# Mutating a minibinder against XerD

The target is the putative tyrosine recombinase XerD, possibly a single domain of it. The site is a mostly helical patch of its surface, met here by a 64-residue minibinder.

Target sequence: METREHPLREAWNKGKLVGQKAPLKPKDIWAIRIHLQNAHEVRDLAMFNLAIDSKLRGCDLVSLRVRDVTHGNQVLSRAMVVQRKTQRPVQFELTEPTRTAVAAWIAKAGLRAEDFLFPSRLHDSPHVSTRQYARIVEHWVVAAGLDPSAYGTHSMRRTGTSNNPRYSVNPAVQR

Starting binder: MDKVRVKVIKRKSKSGGWIKVVVIALEDENGKLRVVEKIPLKLDVKVNIEAVKKMARHEYKAEQ

In silico complex, binder last:
Amino acid sequence: METREHPLREAWNKGKLVGQKAPLKPKDIWAIRIHLQNAHEVRDLAMFNLAIDSKLRGCDLVSLRVRDVTHGNQVLSRAMVVQRKTQRPVQFELTEPTRTAVAAWIAKAGLRAEDFLFPSRLHDSPHVSTRQYARIVEHWVVAAGLDPSAYGTHSMRRTGTSNNPRYSVNPAVQR
Amino acid sequence: MDKVRVKVIKRKSKSGGWIKVVVIALEDENGKLRVVEKIPLKLDVKVNIEAVKKMARHEYKAEQ
């Protein structure tokens, strides 16, 4: 039974920028993950974790195919995609919780390598659209108790300690 | 490499109502703890401690 807590209010306030969507604070990322786990939202947990890890633009995230993040029957620890707008490759690391969540979603939905990772339930679209993704993000934000006018899809890219793109962990050094 | 510790406590919020707080801490080689995150949640939110530990191990590993 623990009881002593130290206020971590500093992290609560960090990251707000005047005039644009704010990044999620670490506690907000955790709150969203906890809510999605409680609700057994298998697809959304995979989507959220991948959005945070990858920092992909929404258009690139929703258009991923299973084969972009898997090899054989396993989710990769590092993936590479060509960004649709810039045509430039970007690499990103998939953390273990993200790999686990993505694997669970692939299995639940019966997805094959050629399928979109996030197929749409609407017959008009083969995968979740960027508009649908924006509405999904809004629901996550509201679930975490945050103001949806202050946070949006751009917050997903700005968020996270990983921060960073493909070089936050130097693979050559870590071997 | 530090160990991850996770626990859930109850605490009074600024508004006076009770909330649940998930506390994530790191324990160094000497056994010293430091809190790295406190996550306020409504009392009725259930928490899977092992799932939180698993995600935190990656988030807070030493070279990051």

At the start, two binder strands, a loop and a helix face the target around its Trp30 and Ile34. Each trial mutates the parent sequence, meaning the best binder so far. All structures and binding changes are computed predictions, not laboratory measurements.

## Trial 1: V45Y

Problem: Val45, in the binder's loop, grazes target Ile34, His35 and Asn38. Is V45Y tolerated without loss of predicted affinity?

Solution: No, predicted affinity falls. Tyrosine packs against target His35 and hydrogen-bonds to it and to the Ala143 backbone. These added contacts do not explain the loss, though the rigid ring may be awkward to accommodate.

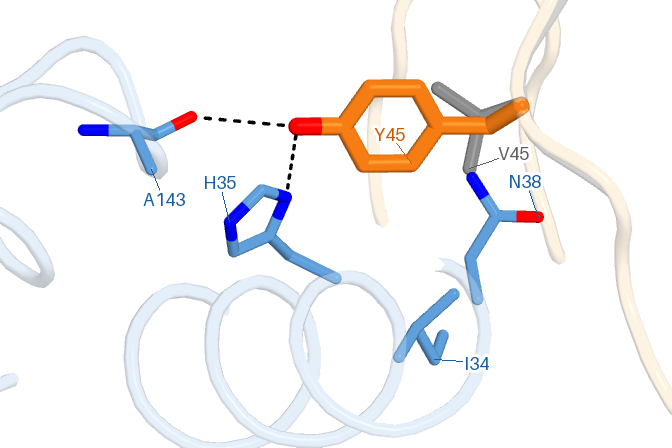
V45Y, with the old side chain in gray, the new in orange, and target Ile34, His35, Asn38 and Ala143 in blue. Dashes in these pictures mark polar contacts in a single prediction; only those that persist from model to model count as bonds in the text.

## Trial 2: V22K

Problem: Val22, on the binder's second strand, brushes target Ile34. Is V22K predicted to strengthen or weaken binding?

Solution: It is predicted to weaken it greatly, and no reliable bound structure emerges. A charge is probably costly beside this nonpolar patch.

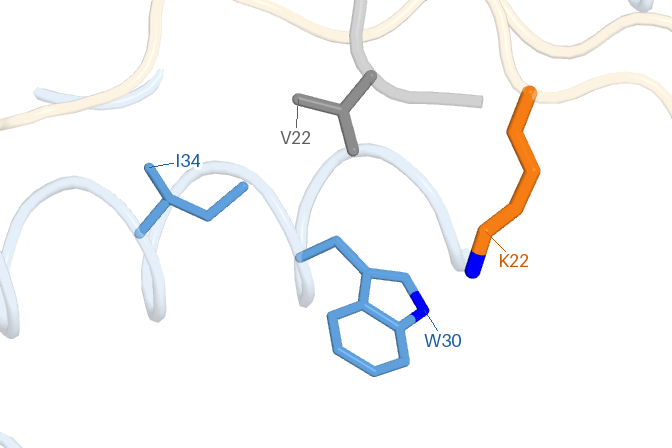
V22K, overlaid on the parent's pose, with target Trp30 and Ile34.

## Trial 3: V45M

Problem: Binder Val45 still only skims target Ile34, His35 and Asn38. Does V45M reduce predicted binding?

Solution: No, it increases it, and the variant becomes the parent sequence. Methionine rests against target His35, perhaps flexing into a fit unavailable to tyrosine. Elsewhere, binder Ala51 reaches target Gln37 and binder Glu59 forms a salt bridge with target Arg33, while some other helix contacts lapse.

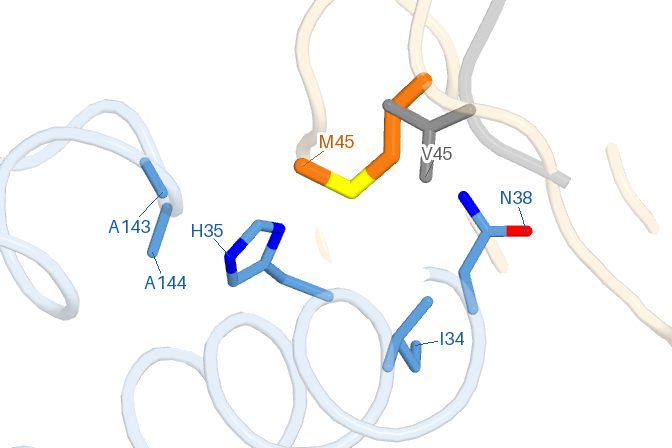
V45M with target Ile34, His35, Asn38, Ala143 and Ala144.

## Trial 4: V22E + I39T

Problem: Binder Val22 lightly touches target Ile34, while Ile39, on the binder's third strand, lies against target Trp30, Ala31 and Ile34. Does V22E + I39T hurt modelled binding?

Solution: Yes, badly, and the binder cannot be placed with confidence. Both mutations bring polarity to a hydrophobic patch, so either or both could be responsible.

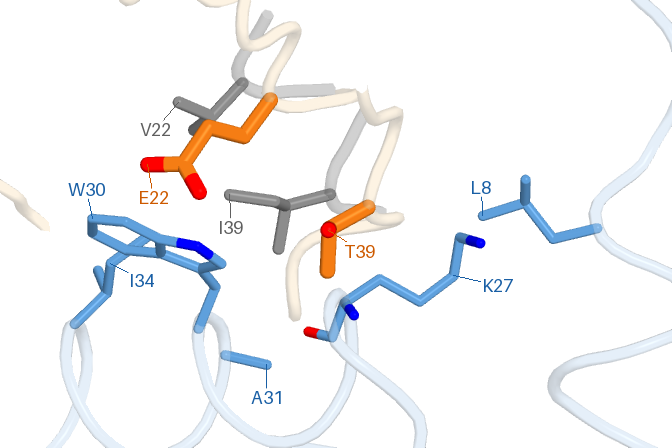
V22E + I39T, overlaid on the parent's pose, with target Lys27, Trp30, Ala31 and Ile34.

## Trial 5: M55K

Problem: Met55, in the binder's helix, leans on target Trp30 and Arg33. If the parent sequence acquires M55K, which way is binding expected to move?

Solution: Sharply downward. Lysine touches target Trp30, Arg33 and Pro97, but its positive charge lies near that of Arg33, suggesting repulsion. Binder Glu59 and Tyr60 also stop packing against target Trp30.

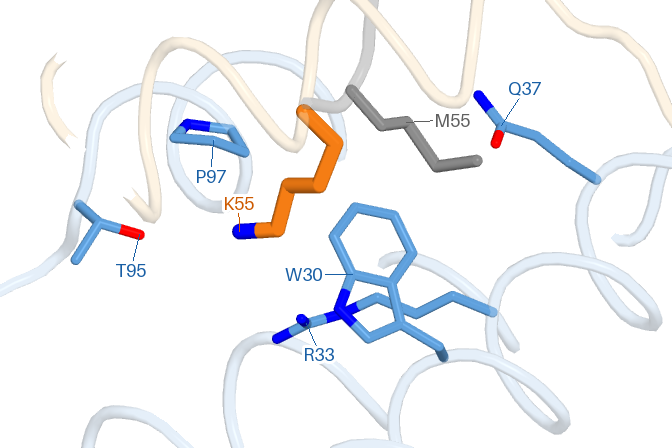
M55K with target Trp30, Arg33, Gln37, Thr95 and Pro97.

## Trial 6: A51D

Problem: Ala51, in the binder's helix, contacts target Gln37. Is A51D tolerated without loss of computed affinity?

Solution: Yes, computed affinity is about unchanged, and the parent sequence stays as it is. Aspartate keeps the contact with target Gln37, and its charge seems to matter little beside this polar neighbour.

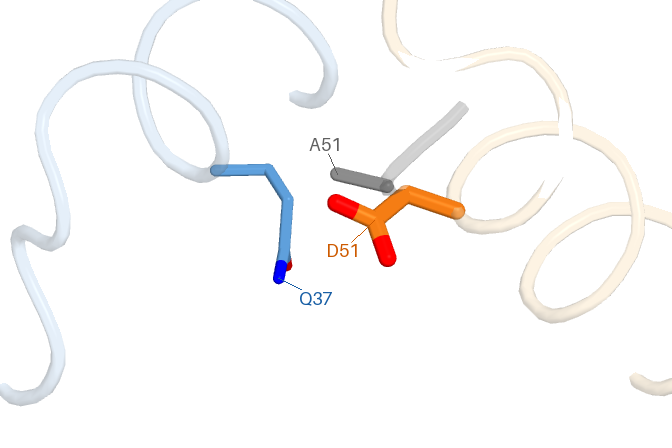
A51D with target Gln37.

## Trial 7: E37Y + M55P

Problem: Glu37, on the binder's third strand, meets target Pro26 and Lys27, and binder Met55 meets target Trp30 and Arg33. Is E37Y + M55P predicted to strengthen or weaken binding?

Solution: It is predicted to weaken it severely, leaving no trustworthy pose. Proline tends to disrupt helices, making it a suspect, but its effect cannot be separated from the tyrosine's.

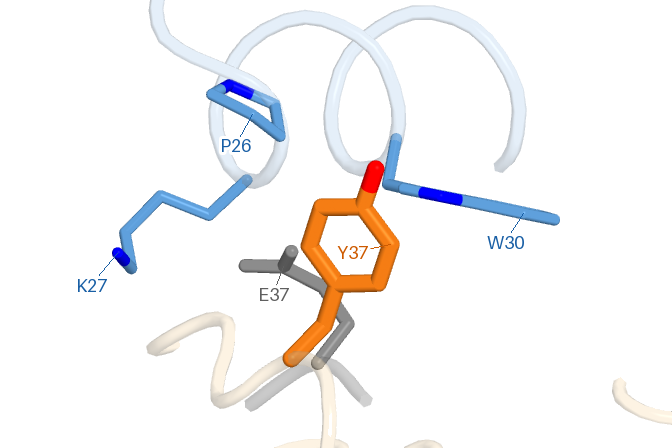
E37Y, overlaid on the parent's pose, with target Pro26, Lys27 and Trp30.

## Trial 8: Y60H

Problem: Tyr60, late in the binder's helix, packs against target Trp30 and hydrogen-bonds to it. Does Y60H reduce predicted binding?

Solution: Yes, it reduces it. Histidine makes no lasting target contact, probably because it lacks tyrosine's reach. Binder Glu37 also shifts its packing from target Pro26 and Lys27 to Trp30.

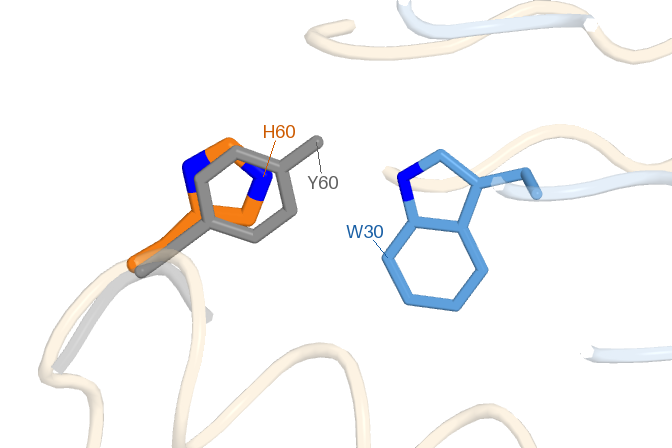
Y60H with target Trp30.

## Trial 9: A56V

Problem: Ala56, in the binder's helix, sits against target Trp30. Does A56V hurt modelled binding?

Solution: Yes, it hurts a great deal. Valine still touches target Trp30, but binder Tyr60 loses its hydrogen bond to that residue, and binder Glu37 its packing against target Lys27. The extra bulk may wedge the surfaces apart.

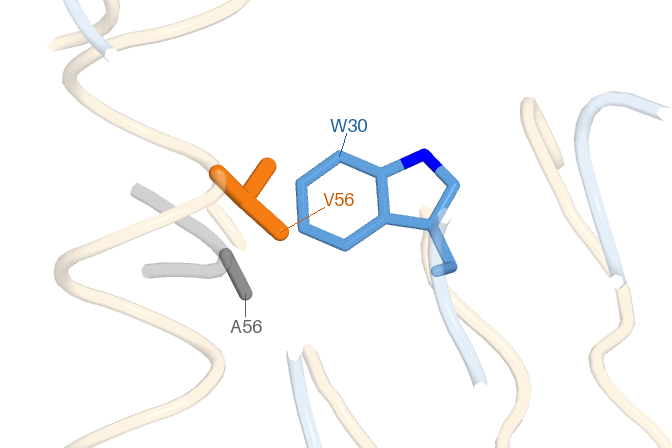
A56V with target Trp30.

## Trial 10: R11K + A56R

Problem: Arg11, on the binder's first strand, has no stable target contact, while binder Ala56 touches target Trp30. With R11K + A56R, which way is binding expected to move?

Solution: Steeply downward. Binder Lys11 stays out of the interface, and Arg56 contacts target Trp30, but binder Tyr60 loses its hold on that tryptophan. Crowding at position 56 is the likelier cause, echoing A56V, although neither mutation is tested alone.

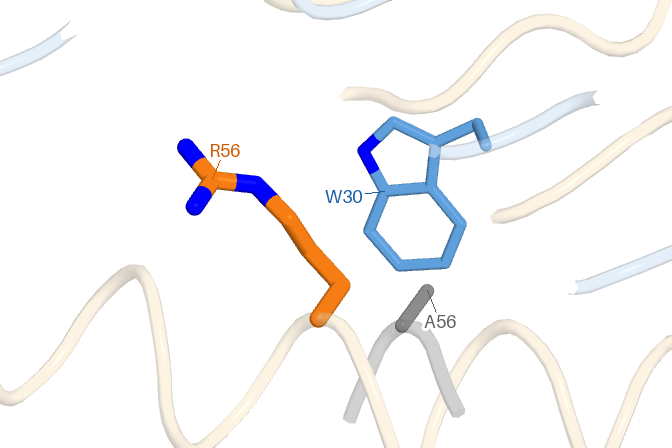
A56R with target Trp30.

## Trial 11: K42P + A51D

Problem: Lys42, on the binder's third strand, grazes target Val142, Ala143 and Gly145, and binder Ala51 contacts target Gln37. Is K42P + A51D tolerated without loss of predicted affinity?

Solution: Yes, predicted affinity even improves, and both mutations enter the parent sequence. Proline nestles against target Ala144 and Gly145, while aspartate stays on target Gln37. Because A51D alone is neutral, the gain probably comes from proline, whose compact ring may suit these small residues.

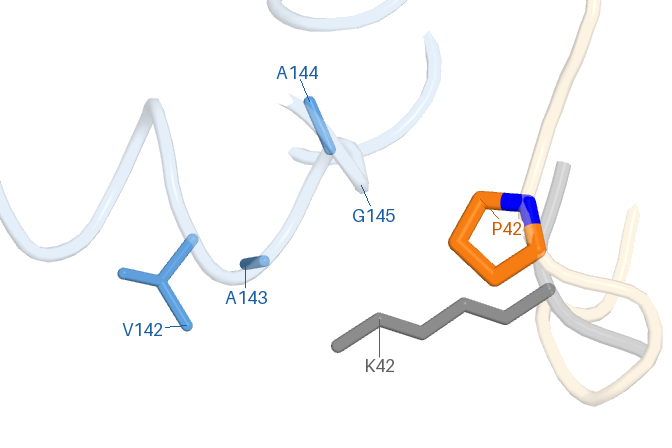
K42P with target Val142, Ala143, Ala144 and Gly145.

## Trial 12: I24V + P40K

Problem: On the binder's strands, Ile24 rests on target Trp30 and Pro40 on target Lys27. Is I24V + P40K predicted to strengthen or weaken binding?

Solution: It is predicted to weaken it greatly. The shorter valine loses target Trp30, as does the packing of binder Tyr60, and lysine only brushes target Ala31 and Ala144. Lost packing is a plausible cause, but each mutation's share is unknown.

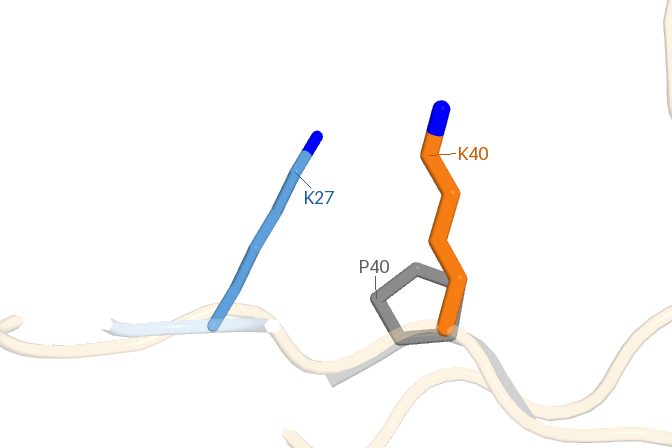
P40K with target Lys27.

## Trial 13: K46H

Problem: Lys46, in the binder's loop, hydrogen-bonds through its backbone to target Asn38. Does K46H reduce computed binding?

Solution: No, computed binding holds, though the mutation is not kept. Histidine makes the same bond, which needs no particular side chain.

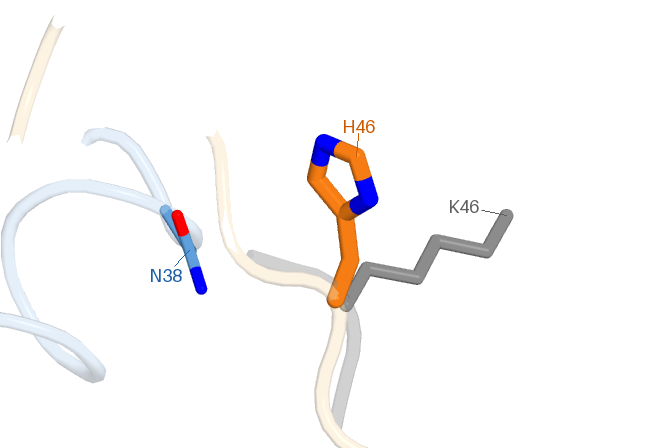
K46H with target Asn38.

## Trial 14: I39W

Problem: Binder Ile39 fits against target Trp30, Ala31 and Ile34. Does I39W hurt predicted binding?

Solution: Yes, severely, and no dependable complex results. Tryptophan is hydrophobic too, but is probably too large for this space.

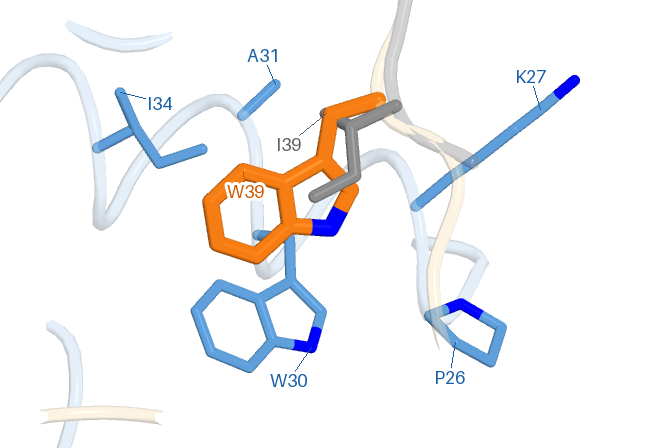
I39W, overlaid on the parent's pose, with target Pro26, Lys27, Trp30, Ala31 and Ile34.

## Trial 15: V52I + Y60K

Problem: In the binder's helix, Val52 contacts target Ile34 and Tyr60 contacts target Trp30. If the parent sequence acquires V52I + Y60K, where is binding expected to go?

Solution: Downward, most likely. Isoleucine remains on target Ile34, but lysine finds no steady partner. The resemblance to Y60H points toward the missing tyrosine, without ruling out a cost from V52I.

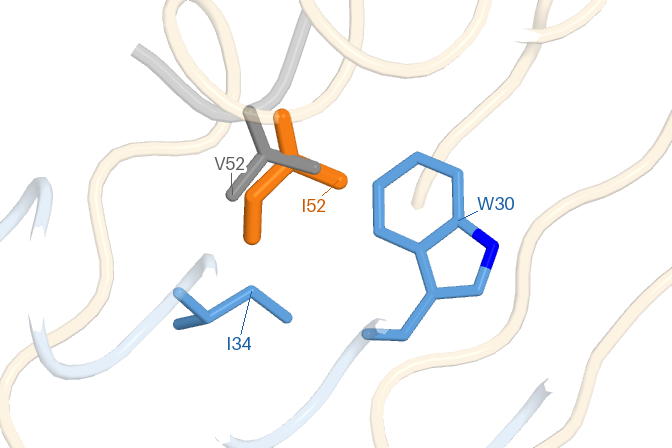
V52I with target Trp30 and Ile34.

## Trial 16: H58L

Problem: His58, in the binder's helix, touches target Pro97. Is H58L tolerated without loss of modelled affinity?

Solution: Yes, modelled affinity even rises, and H58L joins the parent sequence. Leucine lies across target Glu96, Pro97 and Thr100, likely matching their nonpolar portions better than the more polar histidine does.

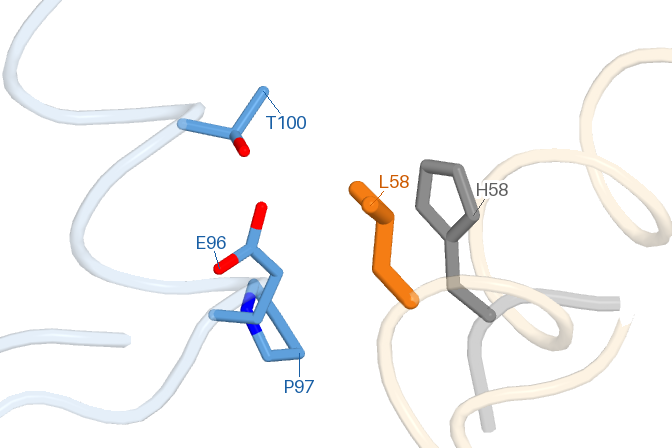
H58L with target Glu96, Pro97 and Thr100.

## Trial 17: K46S

Problem: Binder Lys46 retains its backbone hydrogen bond to target Asn38. Is K46S predicted to strengthen or weaken binding?

Solution: Neither; predicted binding stays about the same, and the parent sequence keeps lysine. Serine merely grazes target Asn38, suggesting that the hydrogen bond contributes little.

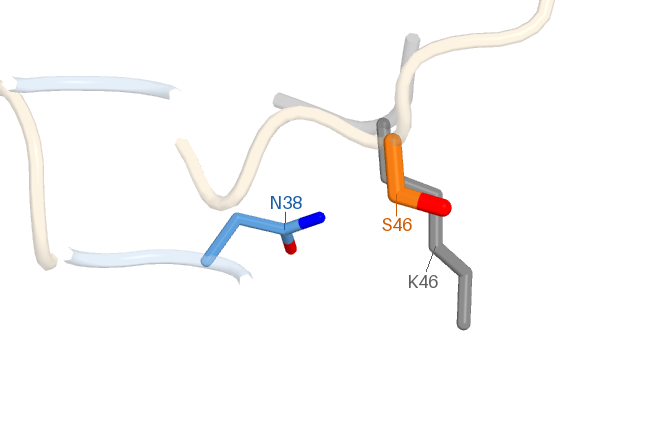
K46S with target Asn38.

## Trial 18: M55K

Problem: Binder Met55 now contacts target Trp30, Arg33, Ile34 and Gln37. Does M55K reduce predicted binding in this newer parent sequence?

Solution: Yes, again by a wide margin. Lysine keeps only target Trp30. Together with trial 5, this suggests that a positive charge fits poorly between the hydrophobic patch and target Arg33.

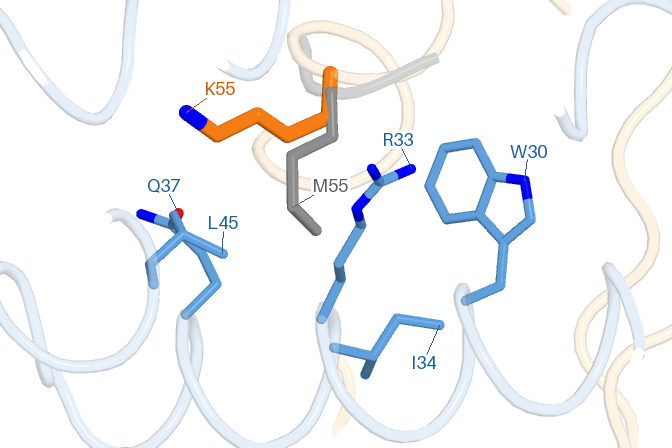
M55K with target Trp30, Arg33, Ile34, Gln37 and Leu45.

## The final design: K42P + V45M + A51D + H58L

The best design is the one from trial 16. It is predicted to bind far better than the starting binder, and its interface is modelled with confidence.

Final binder: MDKVRVKVIKRKSKSGGWIKVVVIALEDENGKLRVVEKIPLPLDMKVNIEDVKKMARLEYKAEQ

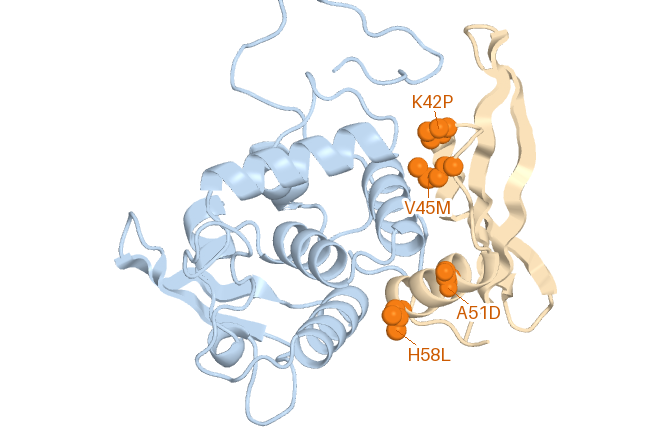
The final complex, with the target in pale blue, the binder in pale orange and the side chains that differ from the start as orange spheres.

## What this target wants from a binder

The predictions favor a close, largely hydrophobic fit around target Trp30 and Ile34. The binder supplies it with aliphatic Ile24, Ile39, Leu41 and Val52, uncharged Met55, tiny Ala56 and aromatic Tyr60. Alongside, binder Glu37 hydrogen-bonds to the backbone of target Lys27, and binder Glu59 pairs with target Arg33.

The predicted gains appear to come from nonpolar packing around that centre: proline at binder position 42 against target Ala144 and Gly145, methionine at 45 against target His35, and leucine at 58 around target Pro97. Binder positions 46 and 51 accept the substitutions tried.

On the binder, the predictions argue against charge at 22, lysine at 55, added bulk at 39 or 56, tyrosine at 45 and replacement of Tyr60. Binder Ile24, Glu37 and Pro40 are changed only in pairs of mutations that fare badly, so keeping them is prudent, though less firmly supported.